Fitting a minibinder to a Pseudomonas histidine kinase

How can a small protein cover a helical surface where oily leucine, methionine and tyrosine side chains lie beside a cluster of acids and arginines? That is the problem posed by this site on a multi-sensor signal transduction histidine kinase from Pseudomonas.

Target sequence: MSDTAMHYELPQHAHTRLLEARDSLRLLDSYVNKTDVLCNPSMLIGYVSMLQSALQEVINASTPAEPRNTFIRKADELGFVALNPKEQHLIEQLRWISLEGREDVYAMATRIRHIKPWVREAEPSDNT

Starting binder, 79 residues: GKKDHFKMIYYLAKADDDVKEVMPEIEKILKEESGGKDGEIDFSNLSPEVFLKLAKVIGKKSIEIKRALLLHYRYFKNN

Structure prediction before any mutation:
């Protein structure tokens, strides 16, 4: 069975809209909790319409990213490598960024590998 | 209407310990922009651009309220 988990890209402006929508919900929550004033139905309808419009903009701006299974291969194709928790976290983060962003990270790692190579004086203590 | 949204912001600002520190600036903006009689605030006479002015002032105390106000501006400017 093919694993075709979908990832979505969200451009920065749409992420900003999402933060604004979340904080607008927090504003309403704060208002109700801090002021003993009940919101009238007309205000609530307007608030819902405002949030719906913002979330629709976010949905419209999100686009499918490359399927996650494209970067997950059989273990024998990639060779098994024991990963510590930080390495696992890094790989998980790479799977959530664009192909262009991943190429930038690969280039940086390659450059740093030549400048600051790992020195094998003592093996790291890990959960082996 | 946006009148109720401005009222919400006004009363929340009075109740919030951090935001109320800039309440004099908030009241000045609301009074000047509404043109109400005898220095009163006429919440019915505020343009959507006032959300931006409040966002700059309140944003000094709360990025979350600033973000909410920016959404209010965009919504009411287009509706």
């Amino acid at each position: 069975m093919s694993d075709t988990a979908m990832h979505y890209e969200l451009p920065q402006h749409a992420h900003t809209r999402l933060l604004e929508a979340r904080d607008s919900l927090r504003l309403l929550d704060s208002y109700v909790n801090k002021t003993d004033v009940l919101c009238n139905p007309s205000m609530l309808i307007g608030y819902v319409s405002m949030l719906q419009s913002a979330l629709q903009e976010v949905i419209n701006a999100s686009t499918p990213a490359e399927p996650r299974n494209t970067f997950i291969r059989k273990a024998d194709e990639l060779g098994f490598v024991a990963l510590n928790p930080k390495e696992q976290h890094l790989i998980e983060q790479l799977r959530w960024i664009s192909l262009e962003g991943r190429e930038d990270v690969y280039a940086m790692a390659t450059r740093i590998r030549h400048i600051k190579p790992w020195v094998r004086e003592a093996e790291p203590s890990d959960n082996t | 209407g946006k009148k109720d949204h401005f009222k919400m912001i006004y009363y929340l600002a009075k109740a919030d310990d951090d935001v109320k520190e800039v309440m004099p600036e908030i009241e000045k903006i609301l009074k000047e922009e509404s043109g109400g009689k005898d220095g009163e605030i006429d919440f019915s006479n505020l343009s959507p651009e006032v959300f931006l002015k409040l966002a700059k002032v309140i944003g000094k105390k709360s990025i979350e309220i600033k973000r909410a106000l920016l959404l209010h501006y965009r919504y009411f400017k287009n509706n």

Every structure and binding outcome here is computed, and none is measured. The binder meets the target with its first helix (including Met8 and Leu12) and its fourth (including Glu64 through Tyr75). Each mutant is made from the best binder so far, the incumbent, and compared with it.

If I introduce tyrosine 11 to isoleucine, leucine 12 to methionine, leucine 71 to methionine and histidine 72 to glutamate, does predicted binding go down?

Result: Yes, it drops. Met71 trades the target's Ala54 for Ala21 and Leu51. Glu72 hydrogen-bonds to target Tyr47 but puts a charge against oily Met50, a possible cost that cannot be separated from the other mutations.

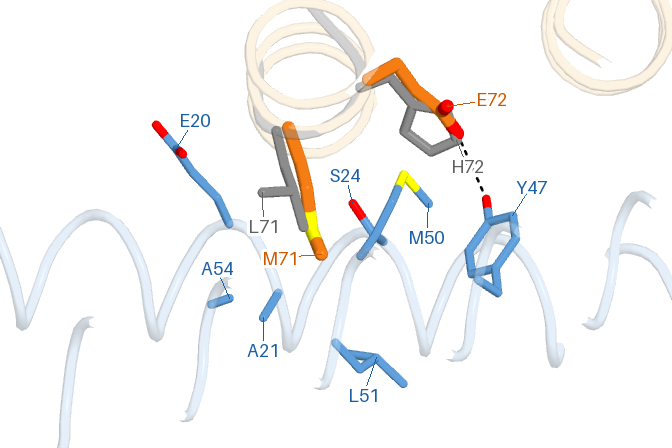
Leucine 71 to methionine and histidine 72 to glutamate, with old side chains gray, new ones orange, and target residues including Tyr47 and Met50 blue. In every panel, a dashed line is a polar contact in that particular model; the description keeps to bonds found in a majority of the models.

Does the mutant with isoleucine 63 to glutamate and leucine 71 to alanine gain or lose affinity?

Result: It loses predicted affinity. Position 63 only grazes target Asp23 either way, while Ala71 cannot reach the target's Met50 and Ala54. That lost nonpolar packing is the likelier cause.

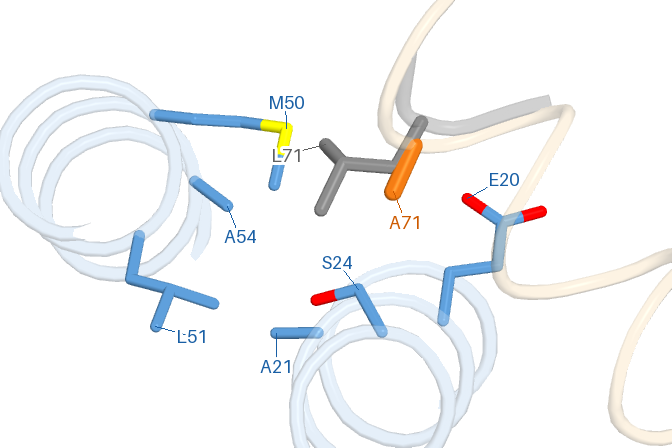
Leucine 71 to alanine, near target Glu20, Met50 and Ala54.

What do methionine 8 to lysine and glutamate 64 to glutamine mean for target engagement?

Result: Weaker engagement is predicted. Lys8 hydrogen-bonds to target Tyr47 but leaves Leu27 and brings charge into greasy surroundings. Gln64 gives up the salt bridge to target Arg26. Either could hurt.

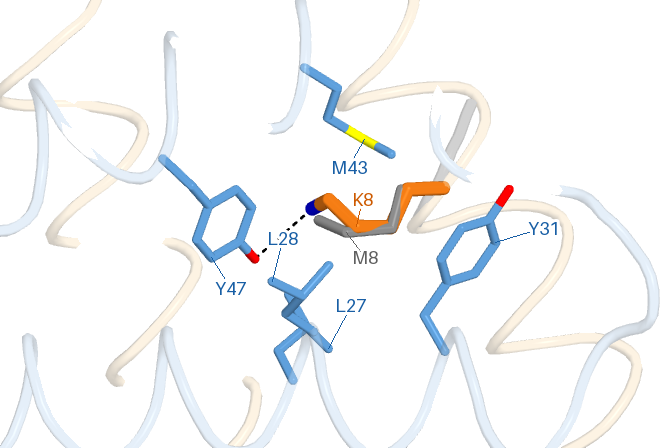
Methionine 8 to lysine, among target Leu27, Tyr31, Met43 and Tyr47.

Would you keep or drop the tyrosine 75 to phenylalanine mutant?

Result: Either way; predicted binding hardly shifts, so the incumbent stays. The ring still rests on target Ser49 and Met50 and adds Ser53, suggesting that the hydroxyl contributes little.

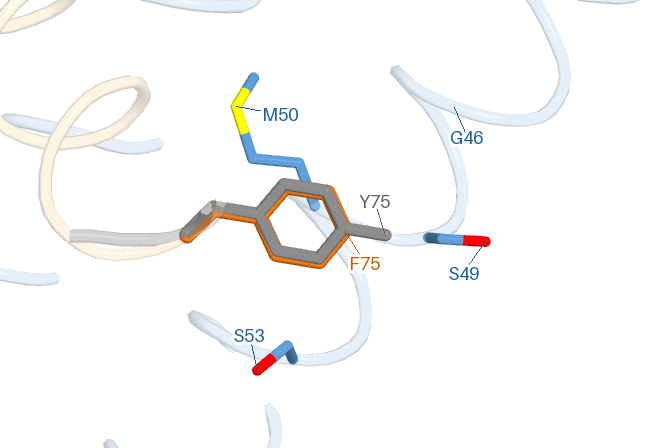
Tyrosine 75 to phenylalanine, beside target Ser49, Met50 and Ser53.

Should alanine 15 to leucine with arginine 67 to lysine be considered a downgrade?

Result: Yes, a predicted downgrade. Leu15 reaches from the first helix to target Tyr31. Lys67 keeps the salt bridge to target Asp23 but loses Leu19, so arginine may supply useful packing as well as charge.

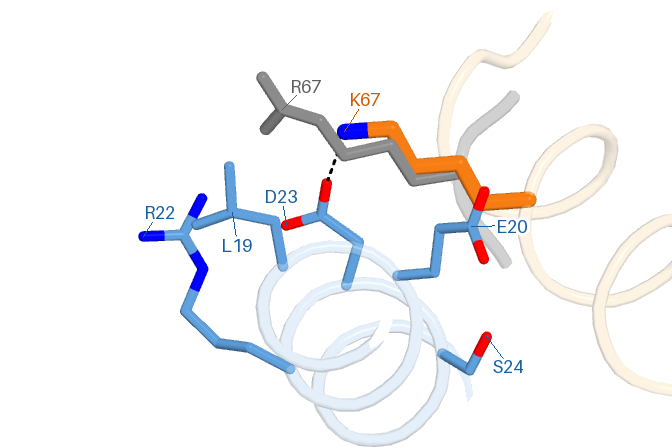
Arginine 67 to lysine, near target Leu19, Glu20 and Asp23.

If I introduce histidine 5 to leucine and glutamate 64 to histidine, does predicted binding go down?

Result: No, it holds about steady, and the incumbent stays. Leu5 lies against target Tyr47 as histidine does. His64 gives up the salt bridge to target Arg26 but replaces repulsion from Asp23 with a hydrogen bond, perhaps an even trade.

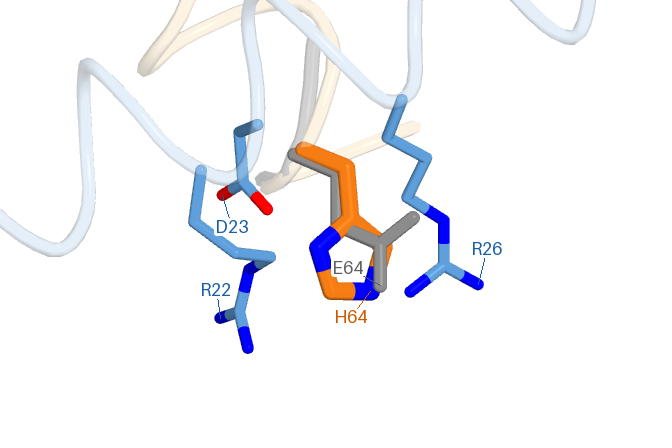
Glutamate 64 to histidine, near target Asp23 and Arg26.

Does the tyrosine 11 to phenylalanine mutant gain or lose affinity?

Result: It gains predicted affinity and becomes the incumbent. On the first helix, Tyr11 only brushes the target's Tyr31 and Thr35, whereas Phe11 settles against Tyr31 and Lys34. Without a hydroxyl that needs water or a partner, the ring is probably easier to bury.

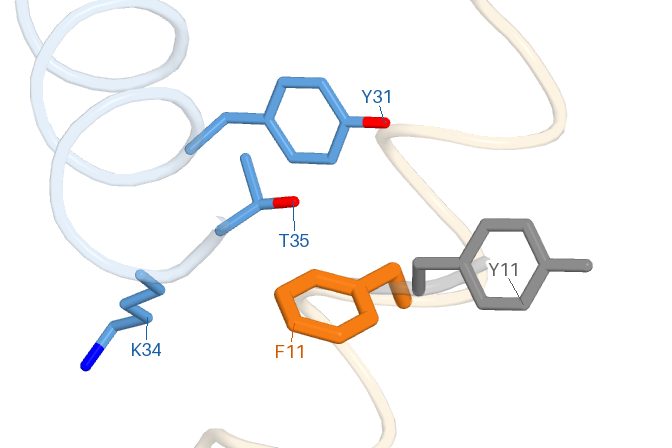
Tyrosine 11 to phenylalanine, beside target Tyr31, Lys34 and Thr35.

How do glycine 1 to serine and histidine 5 to tryptophan affect engagement?

Result: Stronger engagement is predicted, and both are carried forward. Trp5 spreads beyond the target's Met43 and Tyr47 to Gly46 and Met50, where glycine's lack of a side chain plausibly leaves room for a broad ring. Ser1, at the chain's tip, makes no lasting contact, so tryptophan is the likelier contributor.

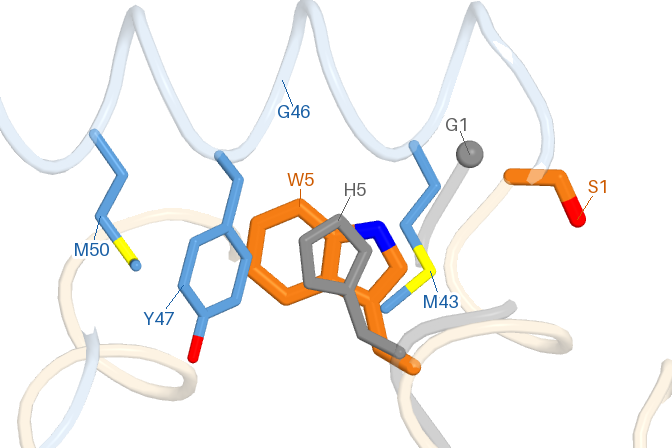
Histidine 5 to tryptophan and glycine 1 to serine, with target Met43, Gly46, Tyr47 and Met50.

Would you keep or drop the arginine 74 to asparagine mutant?

Result: Drop it; predicted binding suffers. The incumbent's Arg74 forms a salt bridge with target Glu57 and leans on Arg17 despite their like charges. Short, neutral asparagine loses the bridge and most of that packing, which probably explains the decline.

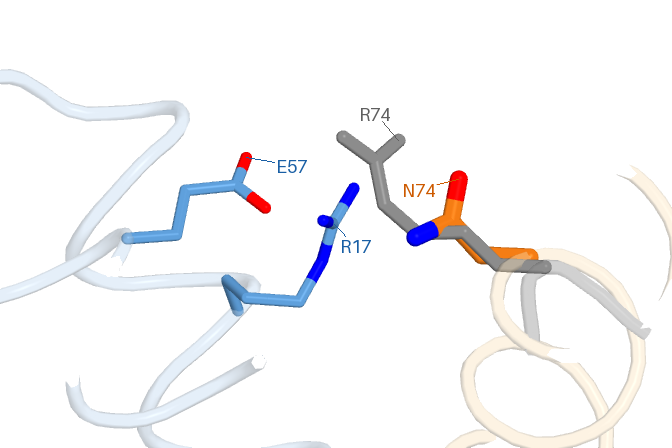
Arginine 74 to asparagine, near target Arg17 and Glu57.

Is the mutant combining aspartate 4 to histidine, isoleucine 63 to valine, glutamate 64 to aspartate and arginine 67 to lysine a downgrade?

Result: Yes, it is predicted to be. His4 gains a hydrogen bond to target Asn40, and Asp64 a salt bridge to target Arg26. However, Lys67 loses the bridge to target Asp23, and binder Phe11 comes away from target Tyr31 and Lys34. These losses may outweigh the gains.

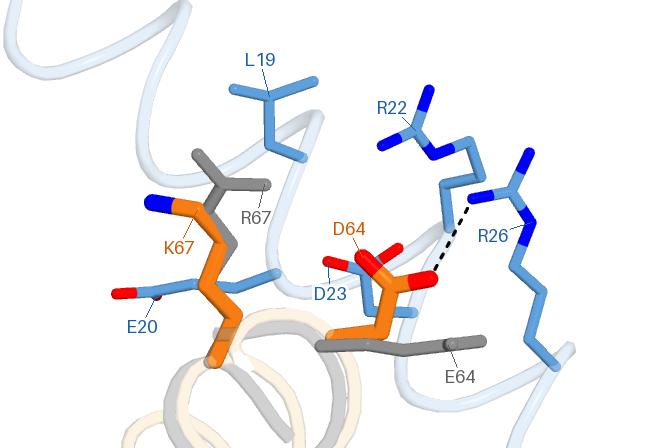
Arginine 67 to lysine and glutamate 64 to aspartate, near target Asp23 and Arg26.

If I introduce arginine 67 to tyrosine, does predicted binding go down?

Result: Yes, it drops. Tyrosine still covers the target's Leu19, Glu20 and Asp23 but cannot form the salt bridge to Asp23. Packing alone appears insufficient on this acidic patch.

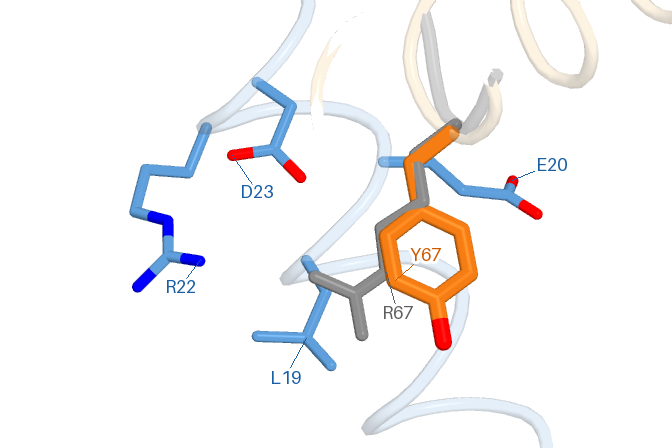
Arginine 67 to tyrosine, near target Leu19, Glu20 and Asp23.

Does the mutant with aspartate 4 to histidine, lysine 7 to glutamate, isoleucine 65 to histidine and histidine 72 to phenylalanine gain or lose affinity?

Result: It gains predicted affinity, and all four join the incumbent. His4 adds a hydrogen bond to target Asn40, Glu7 stays off the interface, and His65 keeps contact with target Leu27. Phe72 gives up a hydrogen bond to target Tyr47, but its nonpolar ring may better suit Tyr47 and Met50. No single mutation can be credited.

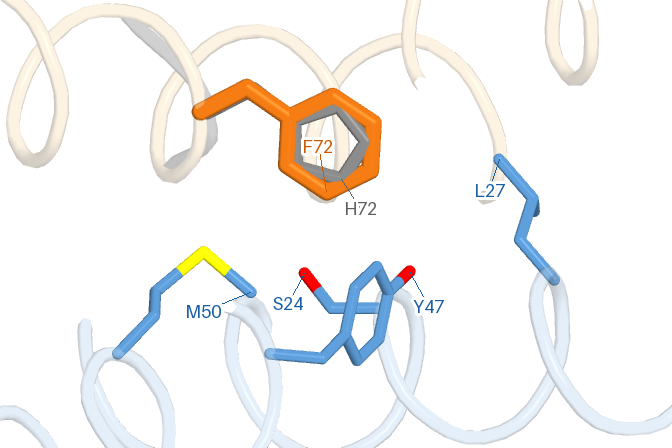
Histidine 72 to phenylalanine, near target Leu27, Tyr47 and Met50.

What happens to engagement with isoleucine 63 to leucine, alanine 68 to arginine, phenylalanine 72 to valine and arginine 74 to lysine?

Result: Far weaker engagement is predicted. The mutant cannot be placed reliably on the target, so its contacts are unknown. The incumbent's Ala68 sits against target Ser24 and Leu27, where arginine may not fit, and valine would probably cover less of target Tyr47 and Met50.

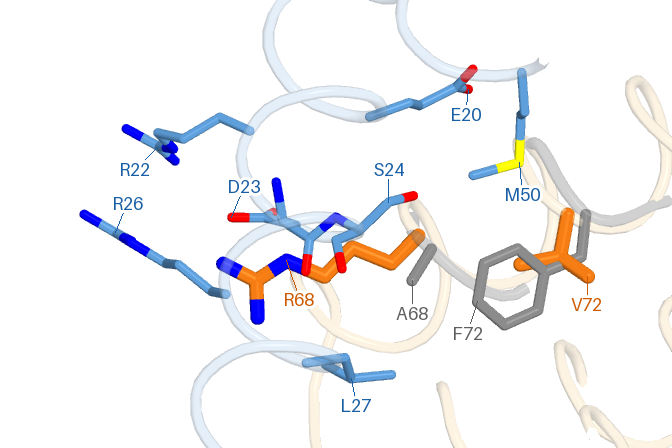
Alanine 68 to arginine and phenylalanine 72 to valine, laid onto the incumbent's pose near target Ser24, Leu27 and Met50.

Would you keep or drop the mutant with histidine 4 to aspartate, phenylalanine 11 to aspartate, glutamate 32 to lysine and histidine 65 to alanine?

Result: Drop it; predicted binding suffers badly. Asp4 loses target Asn40, Asp11 scarcely reaches target Tyr31, and Ala65 leaves target Leu27. Position 32, on the second helix, lies off the interface. Replacing a well-packed ring with a short acid at position 11 is a plausible part of the damage.

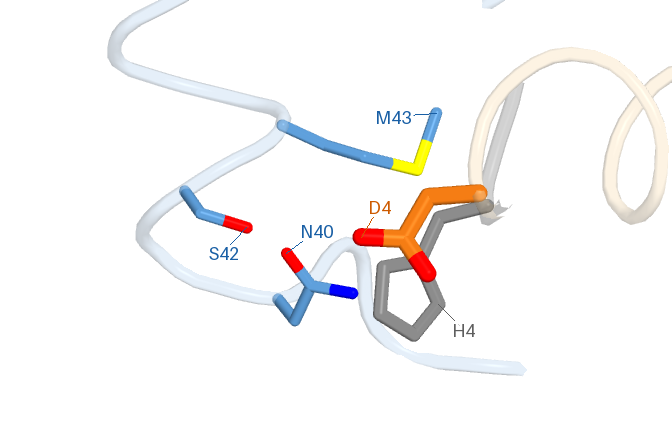
Histidine 4 to aspartate, near target Asn40 and Met43.

Should tryptophan 5 to phenylalanine with leucine 71 to valine count as a downgrade?

Result: Yes, a large predicted downgrade. Phe5 touches the same target residues with a smaller ring, while Val71 loses target Ala21 and Ala54. Binder Phe11 also slips off target Tyr31 and Lys34. Shrinking side chains on both helices may unsettle the whole fit.

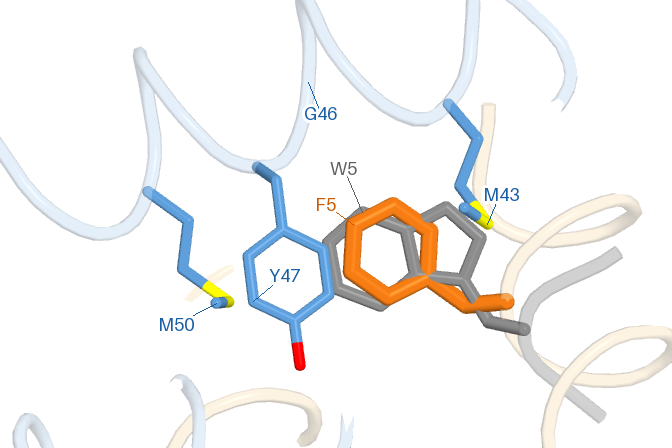
Tryptophan 5 to phenylalanine, beside target Met43, Gly46, Tyr47 and Met50.

If I introduce methionine 8 to phenylalanine, does predicted binding go down?

Result: Yes, it drops sharply. Phe8 keeps methionine's partners and adds target Leu27, so its own contacts do not explain this. Elsewhere, His4 loses its hydrogen bond to target Asn40, and Leu71 leaves target Ala21 and Ala54, hinting that the rigid ring displaces the binder.

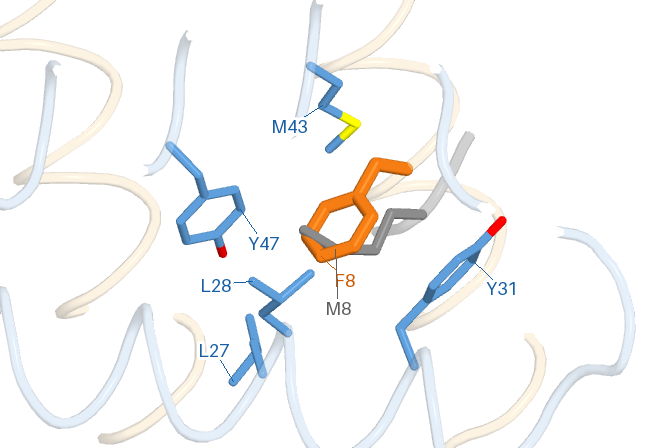
Methionine 8 to phenylalanine, among target Leu27, Leu28, Tyr31, Met43 and Tyr47.

Which design comes out best? It is the one carrying Ser1, His4, Trp5, Glu7, Phe11, His65 and Phe72, which is predicted to be far better than the start and has a confidently modelled interface.

Final sequence: SKKHWFEMIYFLAKADDDVKEVMPEIEKILKEESGGKDGEIDFSNLSPEVFLKLAKVIGKKSIEHKRALLLFYRYFKNN

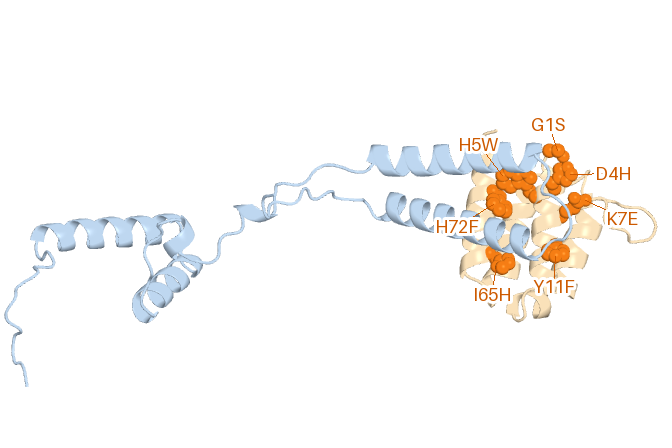
The final complex, with the target pale blue, the binder pale orange and side chains that differ from the start as orange spheres.

What does this target want? On the binder's first helix, the predictions favor a broad Trp5 over target Gly46 and Met50, a flexible Met8 among target Tyr31, Met43 and Tyr47, and a nonpolar Phe11 against target Tyr31 and Lys34. His4 offers a hydrogen bond to target Asn40, though its benefit is never isolated.

On the fourth helix, they favor a small Ala68, the full reach of Leu71, and rings at 72 and 75 around target Met50. Arg67 and Arg74 flank these, pairing with the target's Asp23 and Glu57. Single mutations argue against phenylalanine at 8, tyrosine at 67 and asparagine at 74. Combined mutations suggest, less firmly, avoiding charge at 8, 11 and 72, lysine at 67, bulk at 68 and shorter side chains at 71.